# Reviewing a minibinder against the lipoprotein Pal

A tyrosine is the lone aromatic residue of this site on Pal, the bacterial peptidoglycan-associated lipoprotein. It belongs to a helix that also presents small, aliphatic and acidic residues, with loops close by.

Target sequence: MAVERAEAEATVFENEDIYFEFDSIRLTPEAQELLTQKAKWLGENPNATVTIEGHCDSRGTNEYNLALGEGRAQSAKAFLVDLGVKMSRLTTISYGEERPLDPEQTEDAWAKNRRGHFVIEE

Starting binder, 66 residues: SFVLDFRVPKDSPPLFRTDDGFVVLIHDIDDDTAPAVLYDKDGKKYTAEDVVAEDGDWVGTVTFDD

Backbone model:
């Protein structure tokens, strides 16, 4: 049914994070592919607004990671805008290193924490 | 408000710290322009005028509001 498919697509939208390399705001090819699918969803759901959260691993200072997280969120926003999503539908926020998915000090944990997360606001 | 100028090589990382202790992020880089933001040590965010390419450098201006 179209309602059940729409709910599944929204769940995928929020549950699929994009990931970044160490100390980088550059979108990987994998992140670009996911953002292309997210832009399609945003086109199909024109009343939706999204908060893009930037996140970092724990290395570096808090203010540096606030800037890095913002850069990650802004990179994702810019890509979506280039695909036709209105800027007013996209808000960025950076959590820096404050919201780890995995707080361990290992490369596996750090890779999970270097991410962009997407929250549908309405 | 006051104004802070900066110039960085285009091949440098787009995220760097100034001598005054700000962290500068140049983002959404285009062929010859890019916006920029700065964070102070408390994490307060400031925005910059368009950063433009000049002689192999990015050149920009930061305007601080009260």
């Amino acid at each position: 049914m179209a309602v059940e498919r729409a709910e599944a697509e929204a769940t995928v939208f929020e549950n699929e994070d994009i990931y970044f390399e160490f100390d980088s705001i550059r979108l990987t090819p994998e992140a670009q592919e996911l953002l292309t699918q997210k832009a399609k969803w945003l086109g199909e759901n024109p009343n939706a607004t999204v908060t893009i959260e930037g996140h970092c691993d724990s290395r570096g200072t808090n203010e540096y990671n606030l800037a890095l997280g913002e850069g990650r969120a802004q990179s994702a926003k810019a890509f979506l805008v280039d695909l036709g999503v209105k800027m007013s539908r996209l808000t960025t926020i950076s959590y820096g290193e404050e919201r780890p998915l995995d707080p361990e000090q290992t490369e596996d944990a750090w890779a999970k924490n270097r991410r962009g997360h997407f929250v549908i606001e309405e | 408000s006051f104004v802070l100028d900066f110039r960085v090589p285009k091949d440098s990382p787009p995220l760097f710290r100034t001598d005054d202790g700000f962290v500068v992020l140049i983002h959404d880089i285009d062929d010859d322009t890019a916006p920029a933001v700065l964070y102070d040590k408390d994490g307060k965010k400031y925005t910059a005028e368009d950063v433009v390419a000049e002689d192999g450098d990015w050149v920009g201006t930061v305007t601080f509001d009260d």

The binder lays a β-sheet against that helix. Each candidate is compared with the baseline, the best design up to that point. All structures and effects described here are model predictions, untested by experiment.

## 1. L25Q

The binder's Leu25, in strand 3, rests against the target's Glu70 and Gly71. With glutamine there, the candidate is inferior by the score and is dropped. The model cannot place it reliably on Pal. Glycine leaves a stretch of helix uncovered, which probably suits a hydrophobic side chain better than an amide needing hydrogen-bond partners.

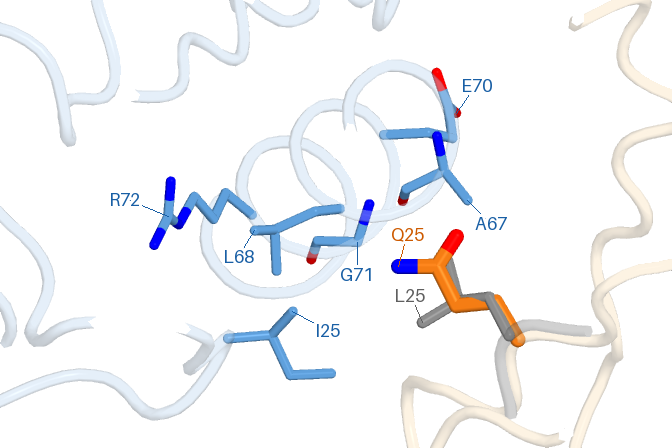
L25Q laid onto the baseline pose near target Glu70 and Gly71, with the old side chain gray, the new one orange and target residues blue. Throughout, dashed lines are the polar contacts of just the one model drawn; the text counts only contacts that most of the models share.

## 2. R17H + K41R

Binder Arg17, in strand 2, hydrogen-bonds to target Thr61 and forms a salt bridge with Glu63, which the binder's loop residue Lys41 only grazes. Predicted affinity is lower for the pair, so the baseline stands. No dependable binding pose emerges. Histidine lacks arginine's reach and steady charge, a plausible cause, though the replacements are not tested separately.

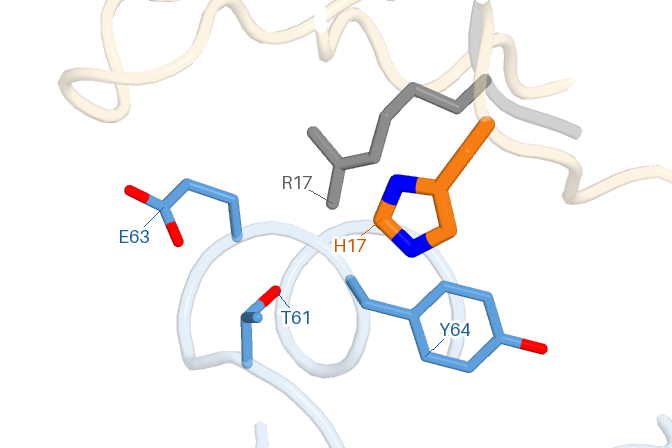
R17H beside target Thr61, Glu63 and Tyr64.

## 3. K45E

In strand 5, binder Lys45 makes a salt bridge with target Glu70. Reversing its charge is predicted to diminish binding, and lysine stays. The candidate's placement is uncertain, but two neighboring carboxylates would be expected to repel each other.

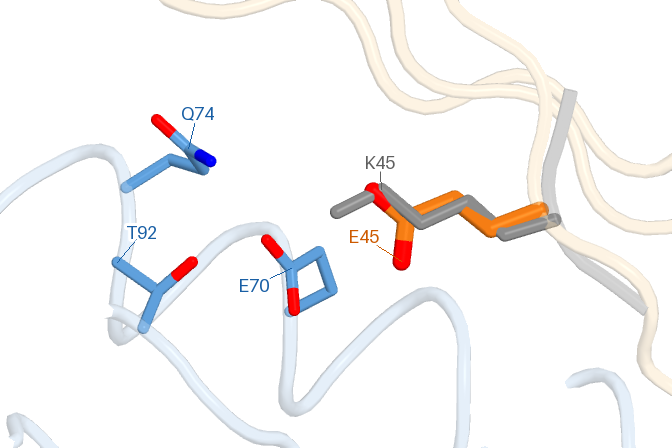
K45E laid onto the baseline pose, with target Glu70, Gln74 and Thr92.

## 4. P35T

Binder Pro35 lies in strand 4 and has no lasting contact with Pal. The threonine candidate is far superior by the score and becomes the baseline.

Thr35 makes no steady contact either. Elsewhere, however, binder His27 gains a hydrogen bond to target Gln74, and binder Val37 settles against Glu70. Threonine favors β-strands and supplies the backbone NH that proline lacks, so a better-formed sheet may be positioning these side chains.

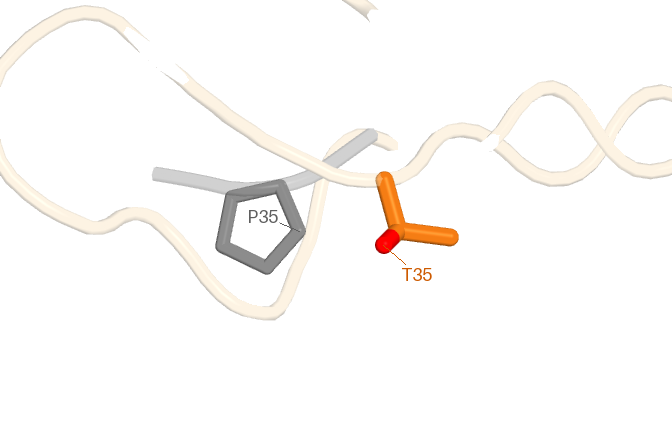
P35T, with no target residue near enough to be drawn.

## 5. P14D

The binder's loop residue Pro14 leans on the target's Ile25. Aspartate here is predicted to boost binding and joins Thr35 in the baseline. Asp14 keeps the Ile25 contact and adds a salt bridge to target Arg26. The gain probably comes from pairing with a positive charge that proline cannot engage.

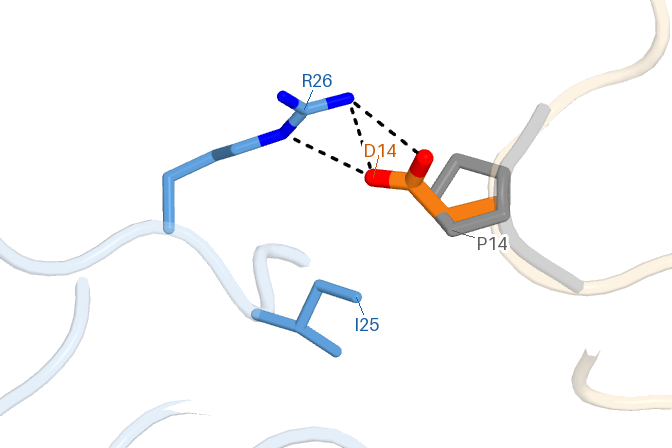
P14D next to target Ile25 and Arg26.

## 6. L15V + V37I

Binder Leu15 reaches from its loop to target Tyr64, Ala67 and Leu68, while Val37 in strand 4 meets Glu70. Together these replacements give lower predicted affinity, and neither is kept. Both new residues touch the same partners as before, so the contacts leave the loss unexplained. Valine may fill the hydrophobic patch less fully, or isoleucine may crowd its surroundings.

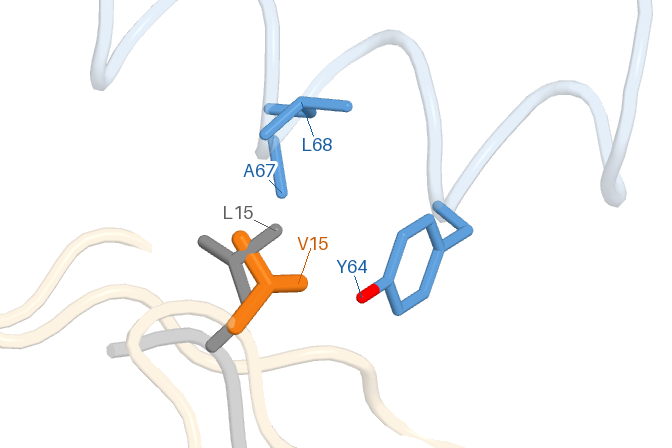
L15V facing target Tyr64, Ala67 and Leu68.

## 7. H27Q + G43N

Binder His27, in strand 3, lies against target Gln74, and Gly43 in strand 5 skims Glu63 and Leu66. The candidate is markedly inferior by the score and is set aside.

Gln27 still meets Gln74, while Asn43 hydrogen-bonds to the backbone of Glu63 and presses on Leu66. Added contacts evidently do not guarantee a better prediction. Losing the histidine ring or glycine's backbone freedom could be responsible, but the two effects cannot be separated.

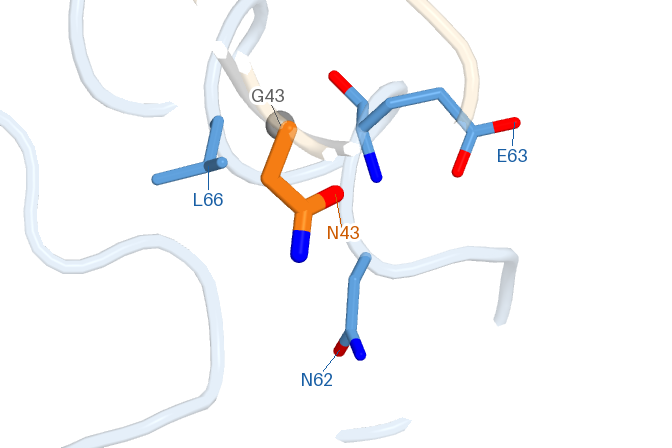
G43N alongside target Asn62, Glu63 and Leu66.

## 8. Y39V

From strand 4, binder Tyr39 covers target Leu66 and Ala67. Predicted affinity is much lower with valine, so tyrosine remains. Val39 touches both residues and also Glu63, but binder Arg17 loses its links to Thr61 and Glu63. The broad ring may hold the sheet at a spacing that lets the arginine engage.

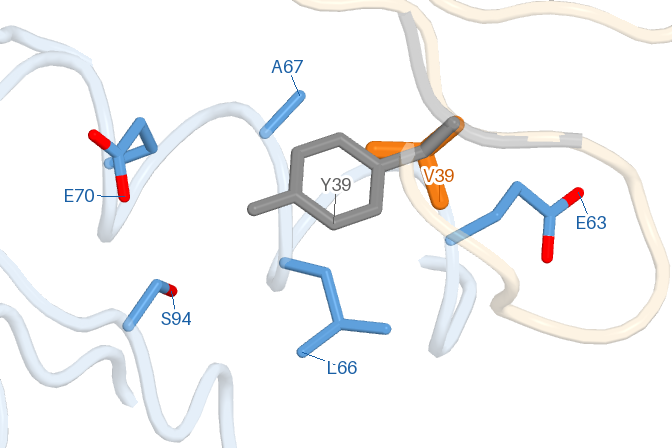
Y39V near target Glu63, Leu66, Ala67 and Glu70.

## 9. D40E

Binder Asp40, also in strand 4, has only a glancing contact with target Glu63. Lengthening it to glutamate is predicted to diminish binding, leaving the baseline unchanged. The contact stays marginal and offers no clear explanation, although a longer acid could bring like charges closer.

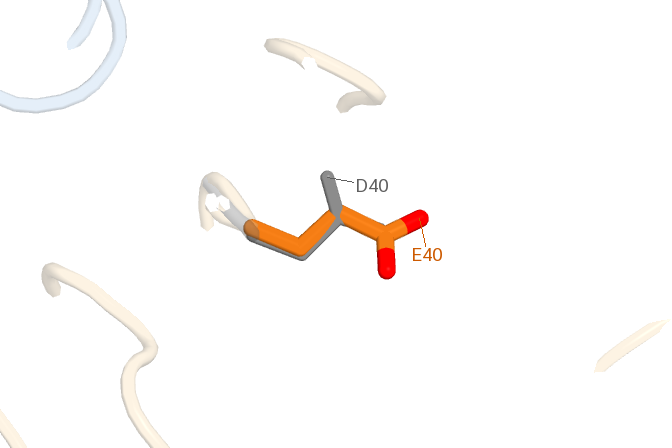
D40E, with no target residue within drawing range.

## 10. L25I

This candidate swaps binder Leu25, which sits over target Glu70 and Gly71, for its isomer. It proves far inferior by the score and is discarded. The isoleucine contacts Ala67 and Gly71, no longer Glu70, and binder Arg17 loses its hydrogen bond to Thr61. Hydrophobicity alone seems insufficient: branching next to the backbone probably changes how the sheet seats on the helix.

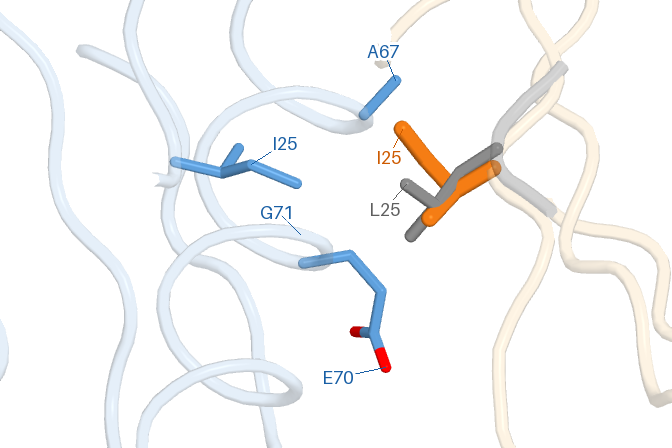
L25I among target Ile25, Ala67, Glu70 and Gly71.

## 11. Y39M

Methionine replaces the binder's Tyr39, whose ring rests on target Leu66 and Ala67. Predicted affinity is sharply lower, and the replacement is not retained. The model finds no trustworthy arrangement for the complex. As with valine, a nonpolar side chain seems a poor substitute for tyrosine's large, rigid face.

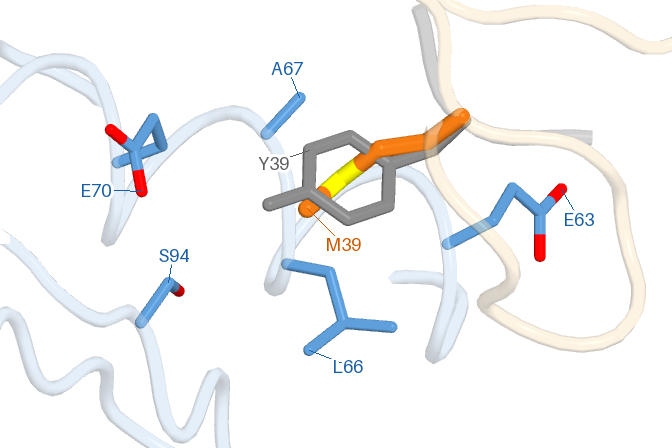
Y39M laid onto the baseline pose, near target Glu63, Leu66, Ala67 and Glu70.

## 12. L25N

Asparagine takes the place of binder Leu25 opposite target Glu70 and Gly71. This is predicted to diminish binding greatly, so leucine stays. Asn25 merely brushes target Ile25, Ala67, Gly71 and Gln74, and the hydrogen bond from binder Arg17 to Thr61 disappears. Asparagine branches like leucine but is polar, so the position appears to need both leucine's shape and its hydrophobicity.

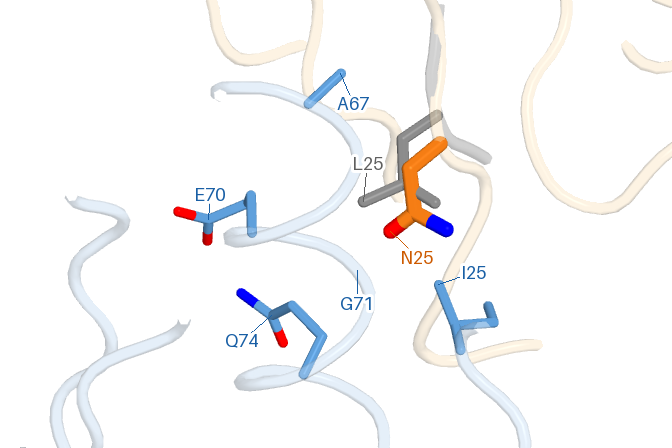
L25N with target Ile25, Ala67, Glu70, Gly71 and Gln74.

## 13. D14V

Binder Asp14 touches target Ile25 and pairs with Arg26. By the score, valine is far inferior, and aspartate is kept.

The salt bridge is gone and Val14 hardly reaches Ile25, which binder Pro13 now contacts. Farther away, binder Val37 and Lys45 both let go of Glu70. The charge pair may therefore help anchor the binder's overall orientation.

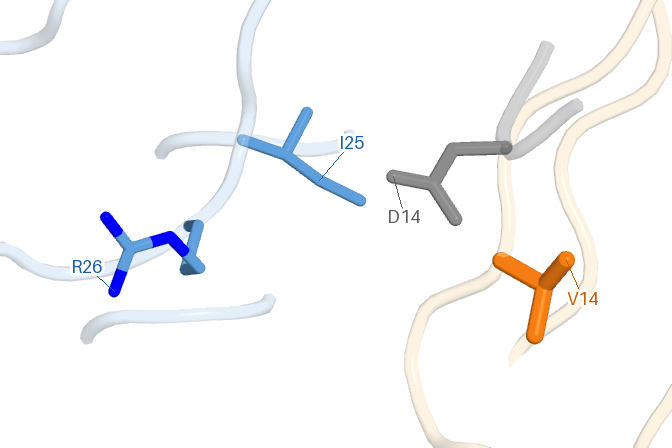
D14V beside target Ile25 and Arg26.

## 14. V23A

Binder Val23, in strand 3, nestles among target Glu63, Tyr64 and Ala67. Trimming it to alanine gives much lower predicted affinity, and the baseline holds. Ala23 retains only Glu63. Binder Tyr39 picks up contact with that glutamate, while Asp14 slips off target Ile25. The missing methyl groups probably leave a central gap that the interface shifts to accommodate.

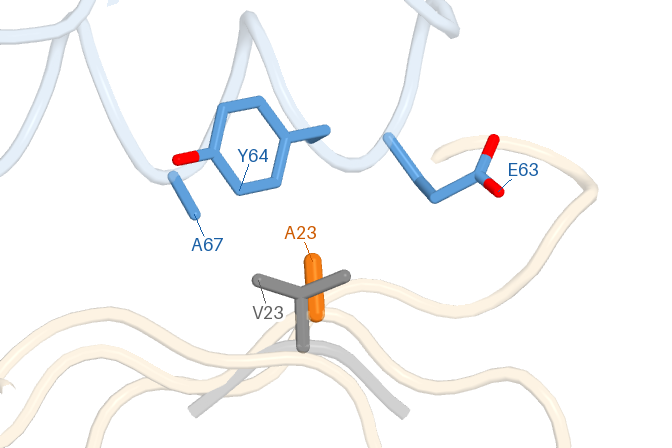
V23A opposite target Glu63, Tyr64 and Ala67.

## 15. Y39H + D40N

Both replacements fall in strand 4, where binder Tyr39 meets target Leu66 and Ala67 and Asp40 grazes Glu63. The combination is predicted to diminish binding substantially and is not adopted.

His39 keeps tyrosine's partners and adds Glu70, Asn40 stays peripheral, and binder Arg17 loses its hydrogen bond to Thr61. A ring too small for the position would fit the other results at 39, but Asn40 may share responsibility.

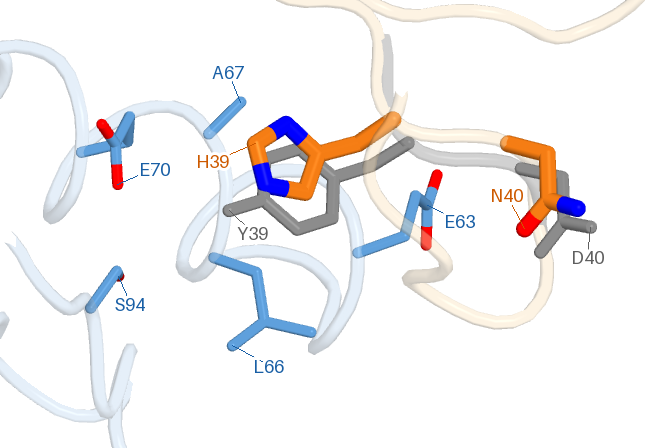
Y39H + D40N, with target Glu63, Leu66, Ala67 and Glu70.

## 16. D40S + A48N

Binder Asp40 lies at the fringe of target Glu63, and Ala48 in strand 5 has no persistent contact with Pal. Predicted affinity is higher with this pair, and both replacements enter the baseline.

The contacts do not show why: Ser40 only skims Glu63, and Asn48 has no steady target partner. Removing negative charge near the glutamate might help, as might an effect on the binder's fold, but neither replacement can be credited alone.

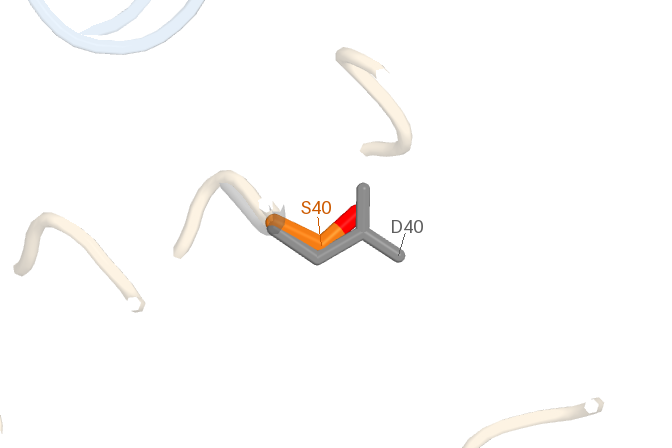
D40S, with no target residue close enough to appear.

## The final design and what Pal favors

The best design overall carries P14D + P35T + D40S + A48N. It is far superior to the start by the score, and its interface is modelled with confidence.

Final binder: SFVLDFRVPKDSPDLFRTDDGFVVLIHDIDDDTATAVLYSKDGKKYTNEDVVAEDGDWVGTVTFDD

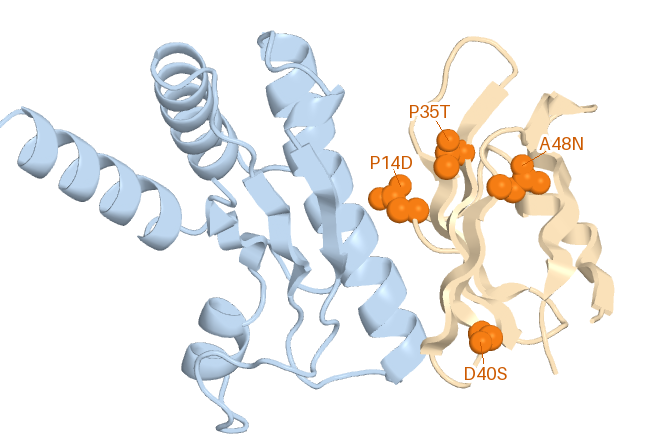
The final complex, with Pal pale blue, the binder pale orange and side chains that differ from the start as orange spheres.

The predictions favor a closely fitted nonpolar center against the target helix. Binder Leu25 covers Glu70 and Gly71, Val23 fills the space by Tyr64 and Ala67, and Tyr39 spans Leu66 and Ala67. Binder Leu15 on the Tyr64 and Leu68 patch, Val37 on Glu70 and His27 at Gln74 also look worth keeping, though they are changed only in paired replacements.

Around that center, the predictions favor complementary charges: binder Asp14 for target Arg26, Lys45 for Glu70 and, less directly tested, Arg17 for Glu63 and Thr61. Behind the interface, they prefer strand-forming threonine to proline at binder position 35, and they favor Ser40 and Asn48 as a pair.

On the binder, they argue against amides or isoleucine at 25, alanine at 23, smaller or more flexible substitutes for Tyr39, removal of the acid at 14, and glutamate at 40 or 45, near the target's own acids.